A minibinder against an N-acetyltransferase from Cytophagia

A phenylalanine stands in a loop near the end of the target chain, among prolines, asparagines and a tyrosine, and the starting minibinder surrounds its ring. The target is an N-acetyltransferase from Cytophagia, possibly just one domain of it. All structures and effects described here are computed, not measured.

Target sequence: MNIIVARTSEHYLEAVELFKEYATSLGIDLQFQKFDNELQILPTMYGPPVGELWLLEEDDSFVGCAALRKLDESICELKRMYIRPTYRGKRWGRELMDVALQTAQSLGYHTMRLDSLQRLEAAVKLYTSYGFQPISPYNFNPEADVVYFEKNLHS

Starting binder sequence: SLLDKLPSAEEFLNEYFGGDPIYEPVLFEGFEKLEERVKSGEIKTSEELFEEQRKIYNEALKKYREQQ

Co-folded model of the target and the binder:
Amino acid sequence: MNIIVARTSEHYLEAVELFKEYATSLGIDLQFQKFDNELQILPTMYGPPVGELWLLEEDDSFVGCAALRKLDESICELKRMYIRPTYRGKRWGRELMDVALQTAQSLGYHTMRLDSLQRLEAAVKLYTSYGFQPISPYNFNPEADVVYFEKNLHS
Amino acid sequence: SLLDKLPSAEEFLNEYFGGDPIYEPVLFEGFEKLEERVKSGEIKTSEELFEEQRKIYNEALKKYREQQ
């Protein structure tokens, strides 16, 4: 298994496919997405100098992802954390979390935030195990079981 | 401020409805009214603001399904 930093058009195309797969698995309607526009935004939103996008590579394919974006000068957000079901149980979510935390610190962020869903029990346990603490909502989310977390990156 | 956490109706349409104009009447009216409620002080917390946005989101979805 390798963690690939997204840089090429092919990387961003594969990331969008994983985003769609993840949303579908949650029952989220994707009919409104405009993929051409999204592909143009990904390198800016999830790329240098303020963010990053990672892909998990195994068996000559991309099987998971995570992304980091800026919320403000000192706060970043972890987004798009997903691993295909057949590749779970290998602790690769921890590998993605570790690289995301390290990158956030090296980019100078003091706080990492994320949203998740209460029904995603394994994800919530992962974040709690990394010392993320529940917080009040900081954005809109259409899902009623949304939960929000943050972690201080320098403690 | 609380107003800084309220997107424009156009931003919300693009983000959550792919910019489809069928949703404009519900979203534009809903966000105009919500902005007034924030300015008047009726909506006081971020949690209230996001819940009201969720109500507008669901109203737009319901109207679209009724037109199918």

That phenylalanine is the target's F140. Binder residues F12 and Y16 in helix 1 meet it, as do F50, Q53 and Y57 in helix 3. Each variant is compared with the template, meaning the best design so far.

The first variant swaps F to Y at position 17, a loop site without steady target contact, and F to Y at position 50, which lies along target P137 through F140. The result is a large predicted loss. No reliable pose emerges; a buried hydroxyl at 50 could be costly, but either swap may be responsible.

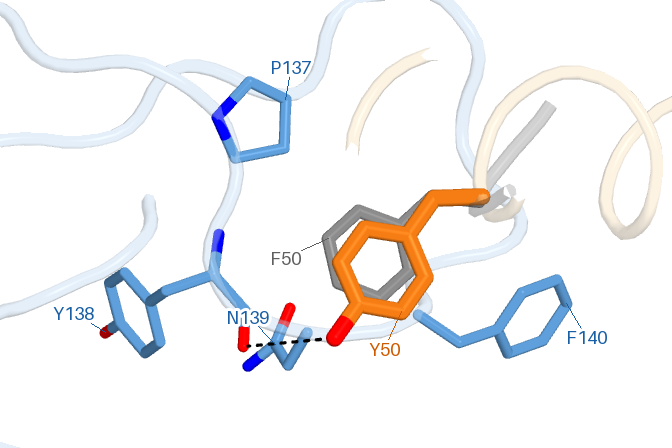
F to Y at position 50 beside target P137 through F140, with the old side chain gray, the new one orange and target residues blue. Throughout, dashed lines are the polar contacts of just the one model drawn; the description keeps to bonds found in a majority of the models.

Next come R to L at position 54 and L to F at position 61, both in helix 3. R54 hydrogen-bonds to the target's N141 backbone, while L61 has no steady partner. The pair is computed to be very unfavorable. Its placement is uncertain, perhaps because leucine cannot supply that bond.

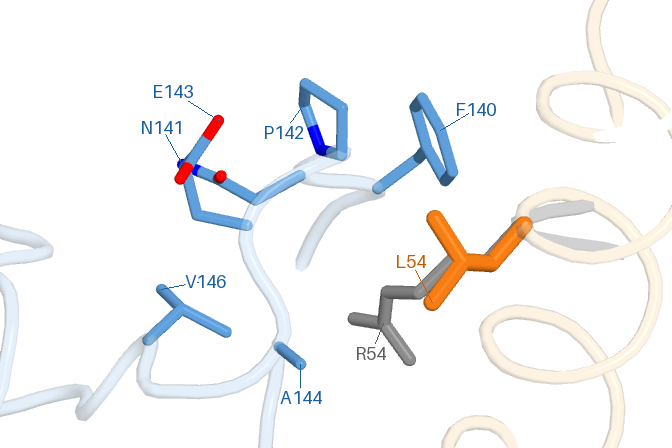
R to L at position 54, overlaid on the template's pose, near target F140 through A144.

Y to F at position 16 alters a neighbor of target F140, and G to L at position 18 alters a loop residue making no steady contact. By the model, this variant is far less likely to bind. It has no dependable pose, possibly from losing the hydroxyl or glycine's flexibility.

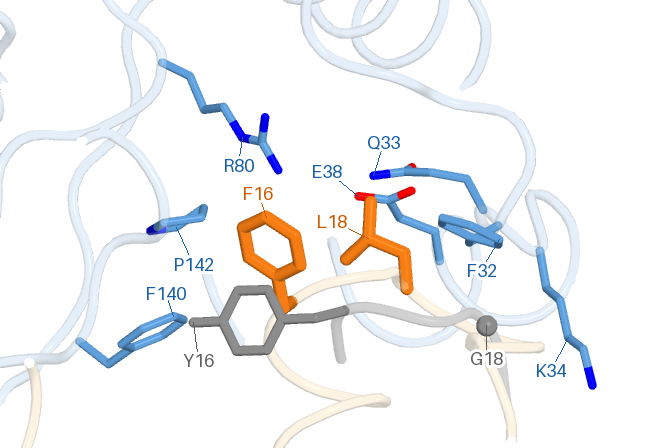
Y to F at position 16 and G to L at position 18, overlaid on the template's pose, near target F32, K34, F140 and P142.

F to E at position 50 replaces the ring lying along target P137 through F140, alongside L to I at position 61, still without a steady partner. The swaps are expected to reduce affinity sharply. The model cannot place the binder confidently, and burying a charge at 50 is a plausible cause.

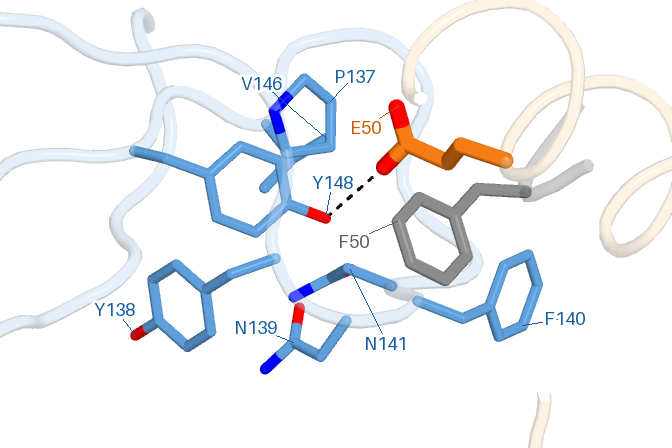
F to E at position 50 near target P137 through N141.

F to L at position 17 is paired with Y to I at position 23, in helix 2. Neither old ring steadily touches the target. A large predicted loss follows. No trustworthy pose remains, which the old contacts do not explain.

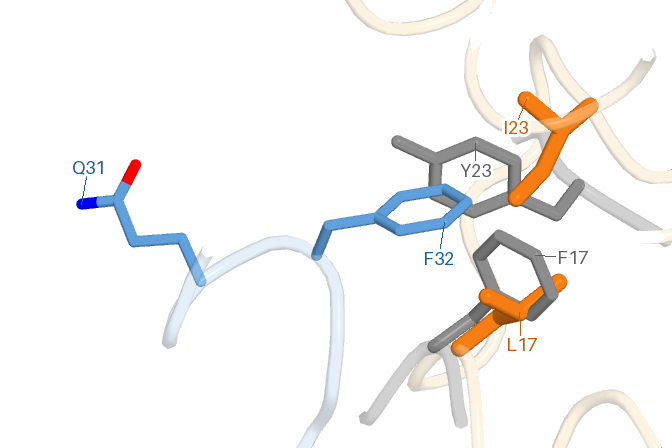
F to L at position 17 and Y to I at position 23 near target Q31 and F32.

F to L at position 17 returns, now with Q to M at position 53, where glutamine rests against target F140. This is computed to be favorable, and both swaps enter the template. L17 reaches target F32, M53 stays against F140, and binder R54 adds contact with target A144. Nonpolar side chains probably suit both target rings, though the credit cannot be divided. The contrast casts suspicion on the earlier isoleucine at 23.

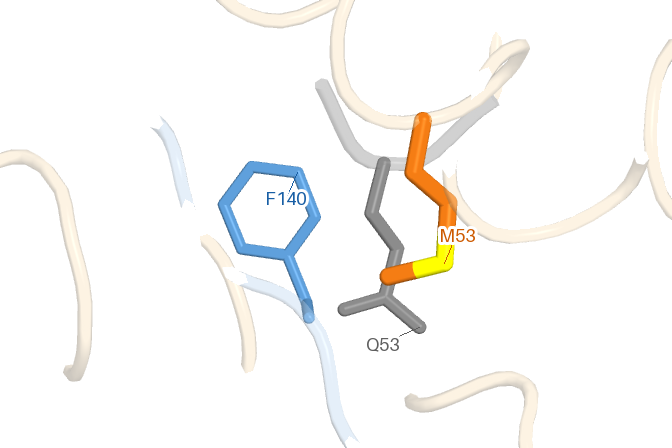
Q to M at position 53 beside target F140.

G to Y at position 18 changes a residue that now grazes target F32 and K34. It is expected to weaken binding greatly. The pose becomes unreliable; as with leucine here, the loop may lack room or need glycine's backbone freedom.

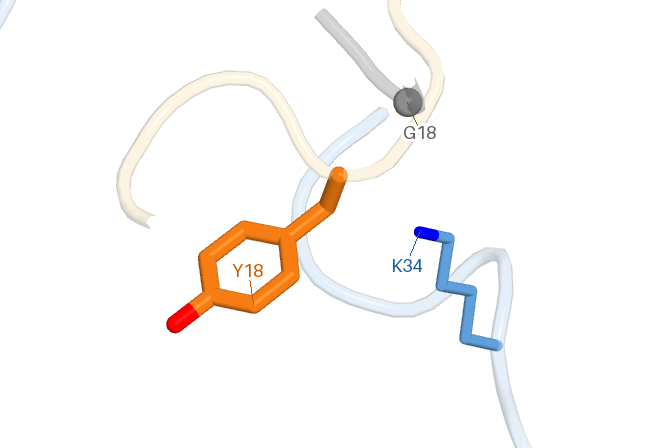
G to Y at position 18 near target K34.

R to M at position 54 replaces a side chain that hydrogen-bonds to the target's N141 backbone and lies along P142, E143 and A144. Alone, it brings a large predicted loss. No convincing pose survives. Methionine offers length but no hydrogen-bond donor, suggesting that arginine's polar tip matters.

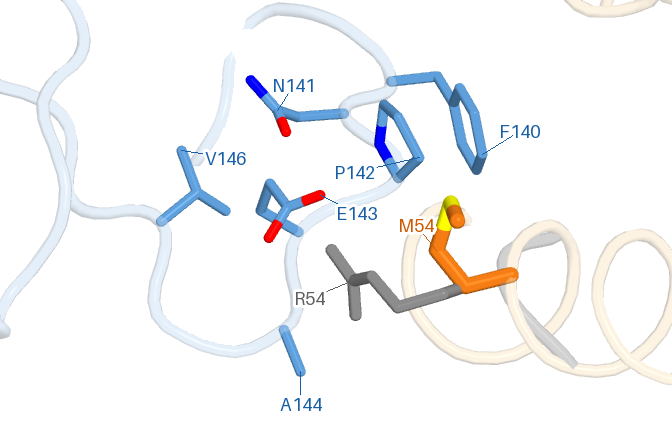
R to M at position 54, overlaid on the template's pose, near target F140 through A144.

F to L at position 50, against target P137 through F140, comes with L to Y at position 61, which now touches target F32. The model makes binding much less likely. Without a firm pose, one can only suspect that leucine covers the loop poorly or that tyrosine crowds F32.

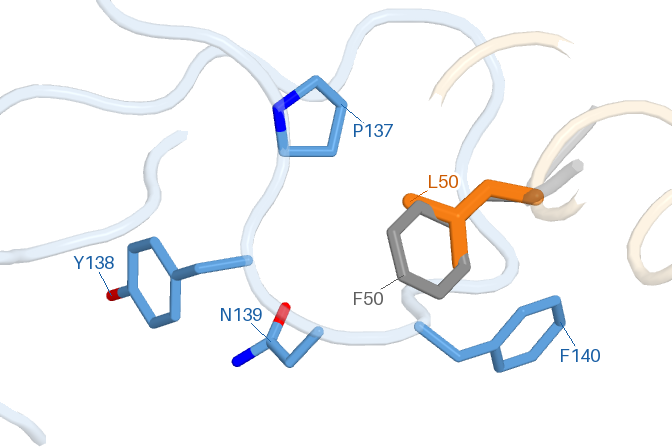
F to L at position 50 beside target P137 through F140.

L to Y at position 17 and Y to H at position 23 both change residues touching target F32. Together they are computed to be strongly unfavorable. The binder's position is unresolved; added bulk at 17 or polarity at 23 might disrupt the cluster around that ring.

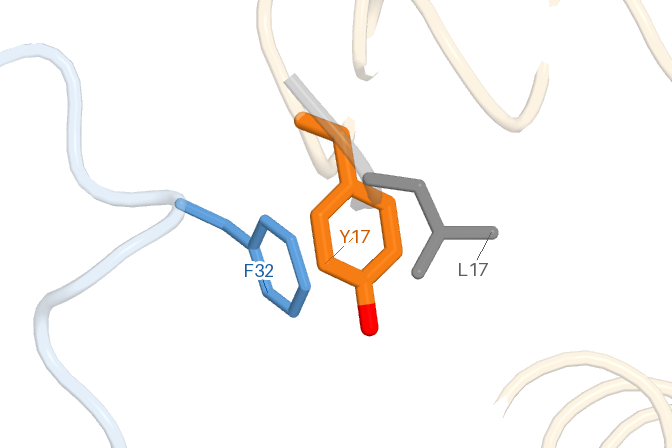
L to Y at position 17, overlaid on the template's pose, near target F32.

L to A at position 17 shortens that same neighbor of target F32. Affinity is expected to fall. Alanine still touches the ring but presumably buries less of it than leucine does.

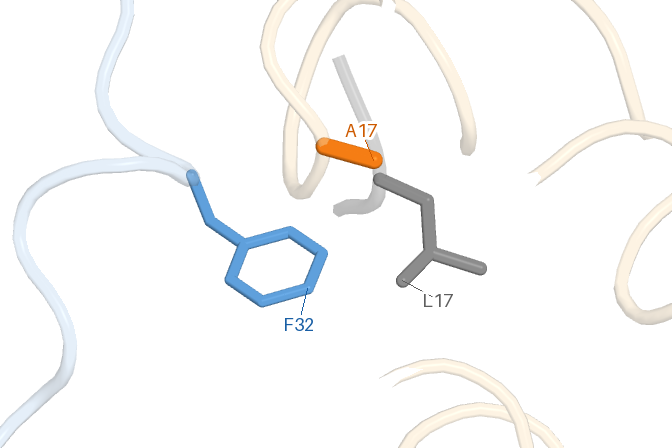
L to A at position 17 beside target F32.

In helix 3, E to M at position 47 and L to F at position 61 replace contacts with target P137 and F32, respectively. The outcome is a predicted loss. M47 keeps P137, whereas F61 meets target L30 instead of F32. Leaving F32 may be the cost, although neither swap is isolated.

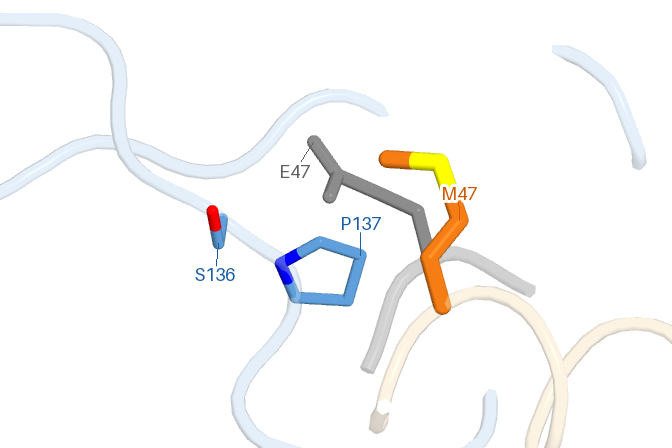
E to M at position 47 near target S136 and P137.

F to W at position 50 enlarges the ring along target P137 through F140, while R to G at position 54 removes the side chain spanning N141 through A144. Binding becomes far less likely, by the model. No settled pose appears. Losing arginine could suffice, so tryptophan's own effect is unknown.

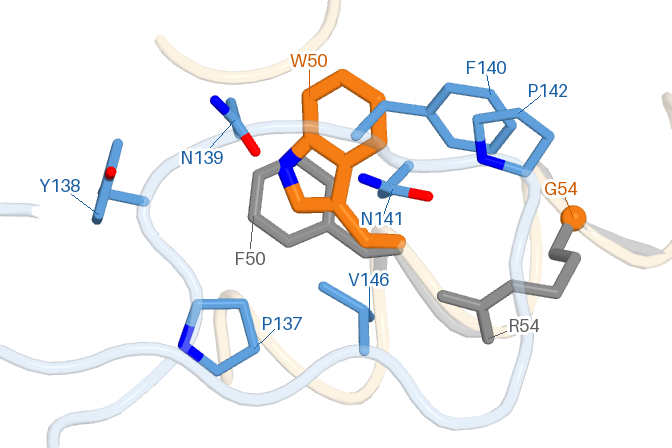
F to W at position 50 and R to G at position 54, overlaid on the template's pose, near target P137 through P142.

K to L at position 5 changes a loop residue with no steady target contact. It is expected to enhance affinity and joins the template. L5 only brushes target Y138, but binder S46 gains a hydrogen bond to the target's P137 backbone, and binder E47 now touches and hydrogen-bonds to target S136. The benefit may be indirect, through better seating of helix 3.

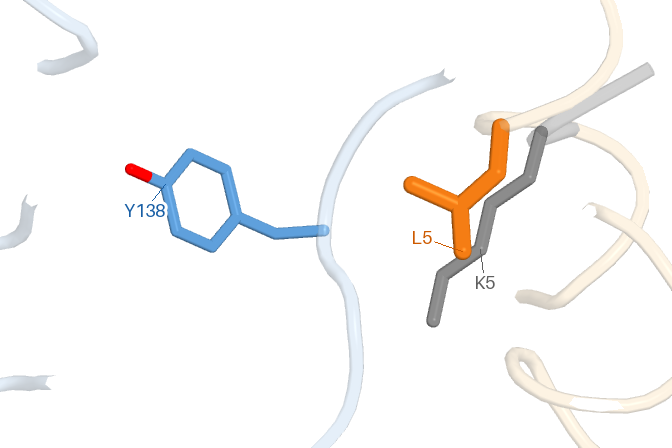
K to L at position 5 near target Y138.

F to W at position 12, beside target F140, accompanies L to Y at position 61, beside target F32. The predicted loss is large. Yet both contacts persist, Y61 adds target D29, binder R54 gains target P142, and binder Y57 reaches target F32 and hydrogen-bonds to Q33. These contacts do not explain the loss, and more contacts need not mean a better fit.

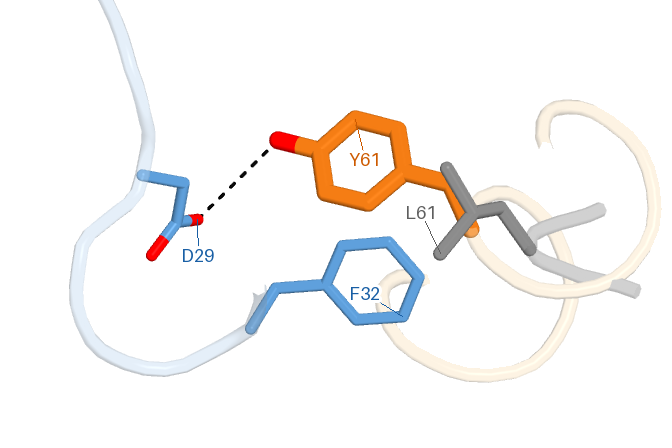
L to Y at position 61 near target D29 and F32.

Y to L at position 23 replaces a ring against target F32, and Y to T at position 64 replaces one with no steady partner. This combination is computed to be highly unfavorable. The pose is again uncertain. Tyrosine may fit F32 particularly well, but every swap at 23 has had a companion.

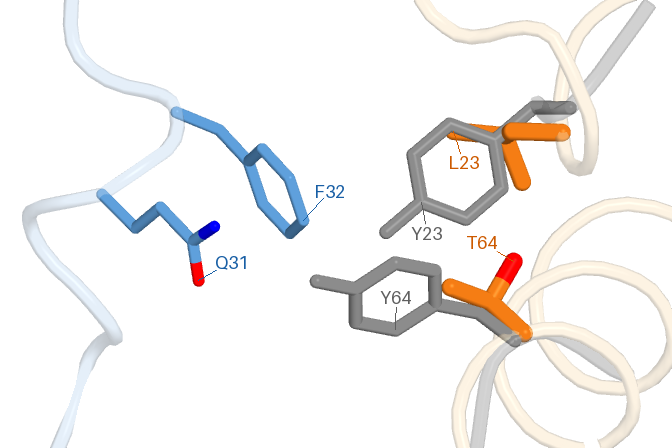
Y to L at position 23 and Y to T at position 64, overlaid on the template's pose, near target Q31 and F32.

E to L at position 47 changes a residue that touches target S136 and P137 and hydrogen-bonds to the serine; M to L at position 53 changes a neighbor of target F140. The pair gives a predicted gain and becomes the template. L47 keeps only P137, and L53 keeps F140. Binder Y16 gains target P142 and binder R54 gains F140, while binder N14 loses a backbone hydrogen bond to target K34. Snugger nonpolar packing may outweigh the lost bonds, though neither leucine can be credited alone.

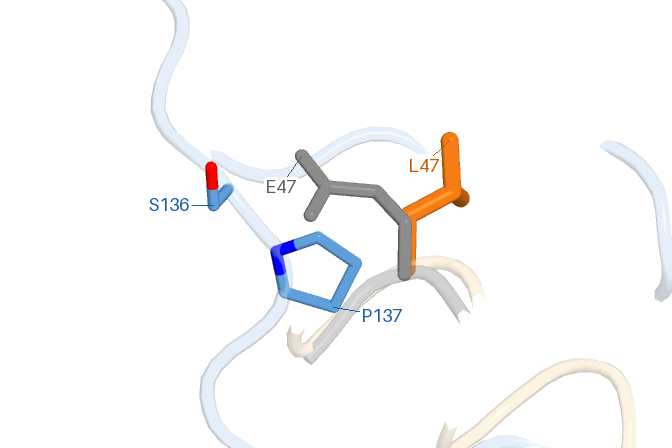
E to L at position 47 near target S136 and P137.

L to F at position 53 puts a ring where leucine meets target F140. The swap is expected to reduce affinity markedly. F53 still touches F140, but binder Y16 loses target P142, suggesting that the extra bulk displaces its neighbors.

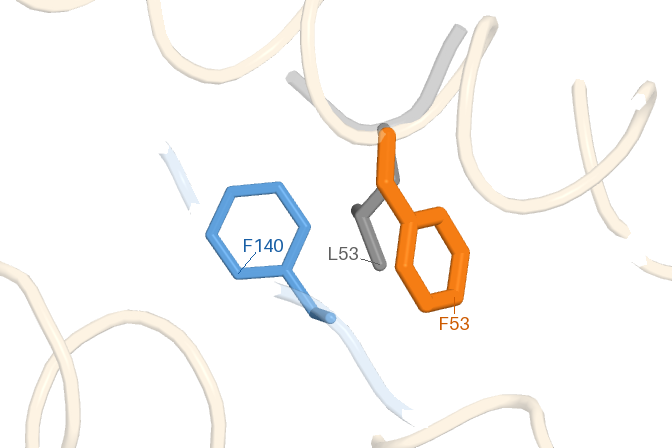
L to F at position 53 beside target F140.

The best design overall carries leucines at positions 5, 17, 47 and 53. It is predicted to bind far better than the start, with a confidently modelled interface.

Final binder sequence: SLLDLLPSAEEFLNEYLGGDPIYEPVLFEGFEKLEERVKSGEIKTSLELFEELRKIYNEALKKYREQQ

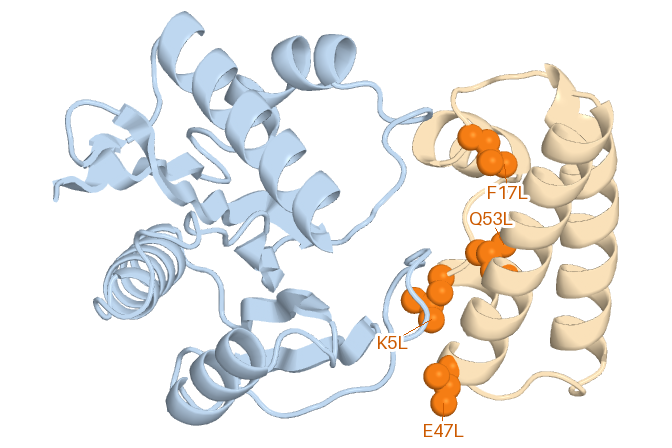
The final complex, with the target pale blue, the binder pale orange and side chains that differ from the start as orange spheres.

For this target, the predictions favor enclosing F140 with binder F12, Y16, F50, L53 and Y57, with Y16 also hydrogen-bonding to its backbone. They favor arginine at 54, which in the final model bonds to the target backbone from N141 through E143. At target P137, binder L47 supplies nonpolar contact and S46 a hydrogen bond to the backbone, while binder Y23 and L61 cover target F32. Leucine is also preferred at 5 and 17, although neither is among the final model's steady contacts.

The clearest things to avoid, by the predictions, are a nonpolar replacement for R54, bulk at G18, phenylalanine at 53 and alanine at 17. Replacing F12, Y16, F50, Y23 or L61 also looks risky, though that evidence comes only from paired swaps.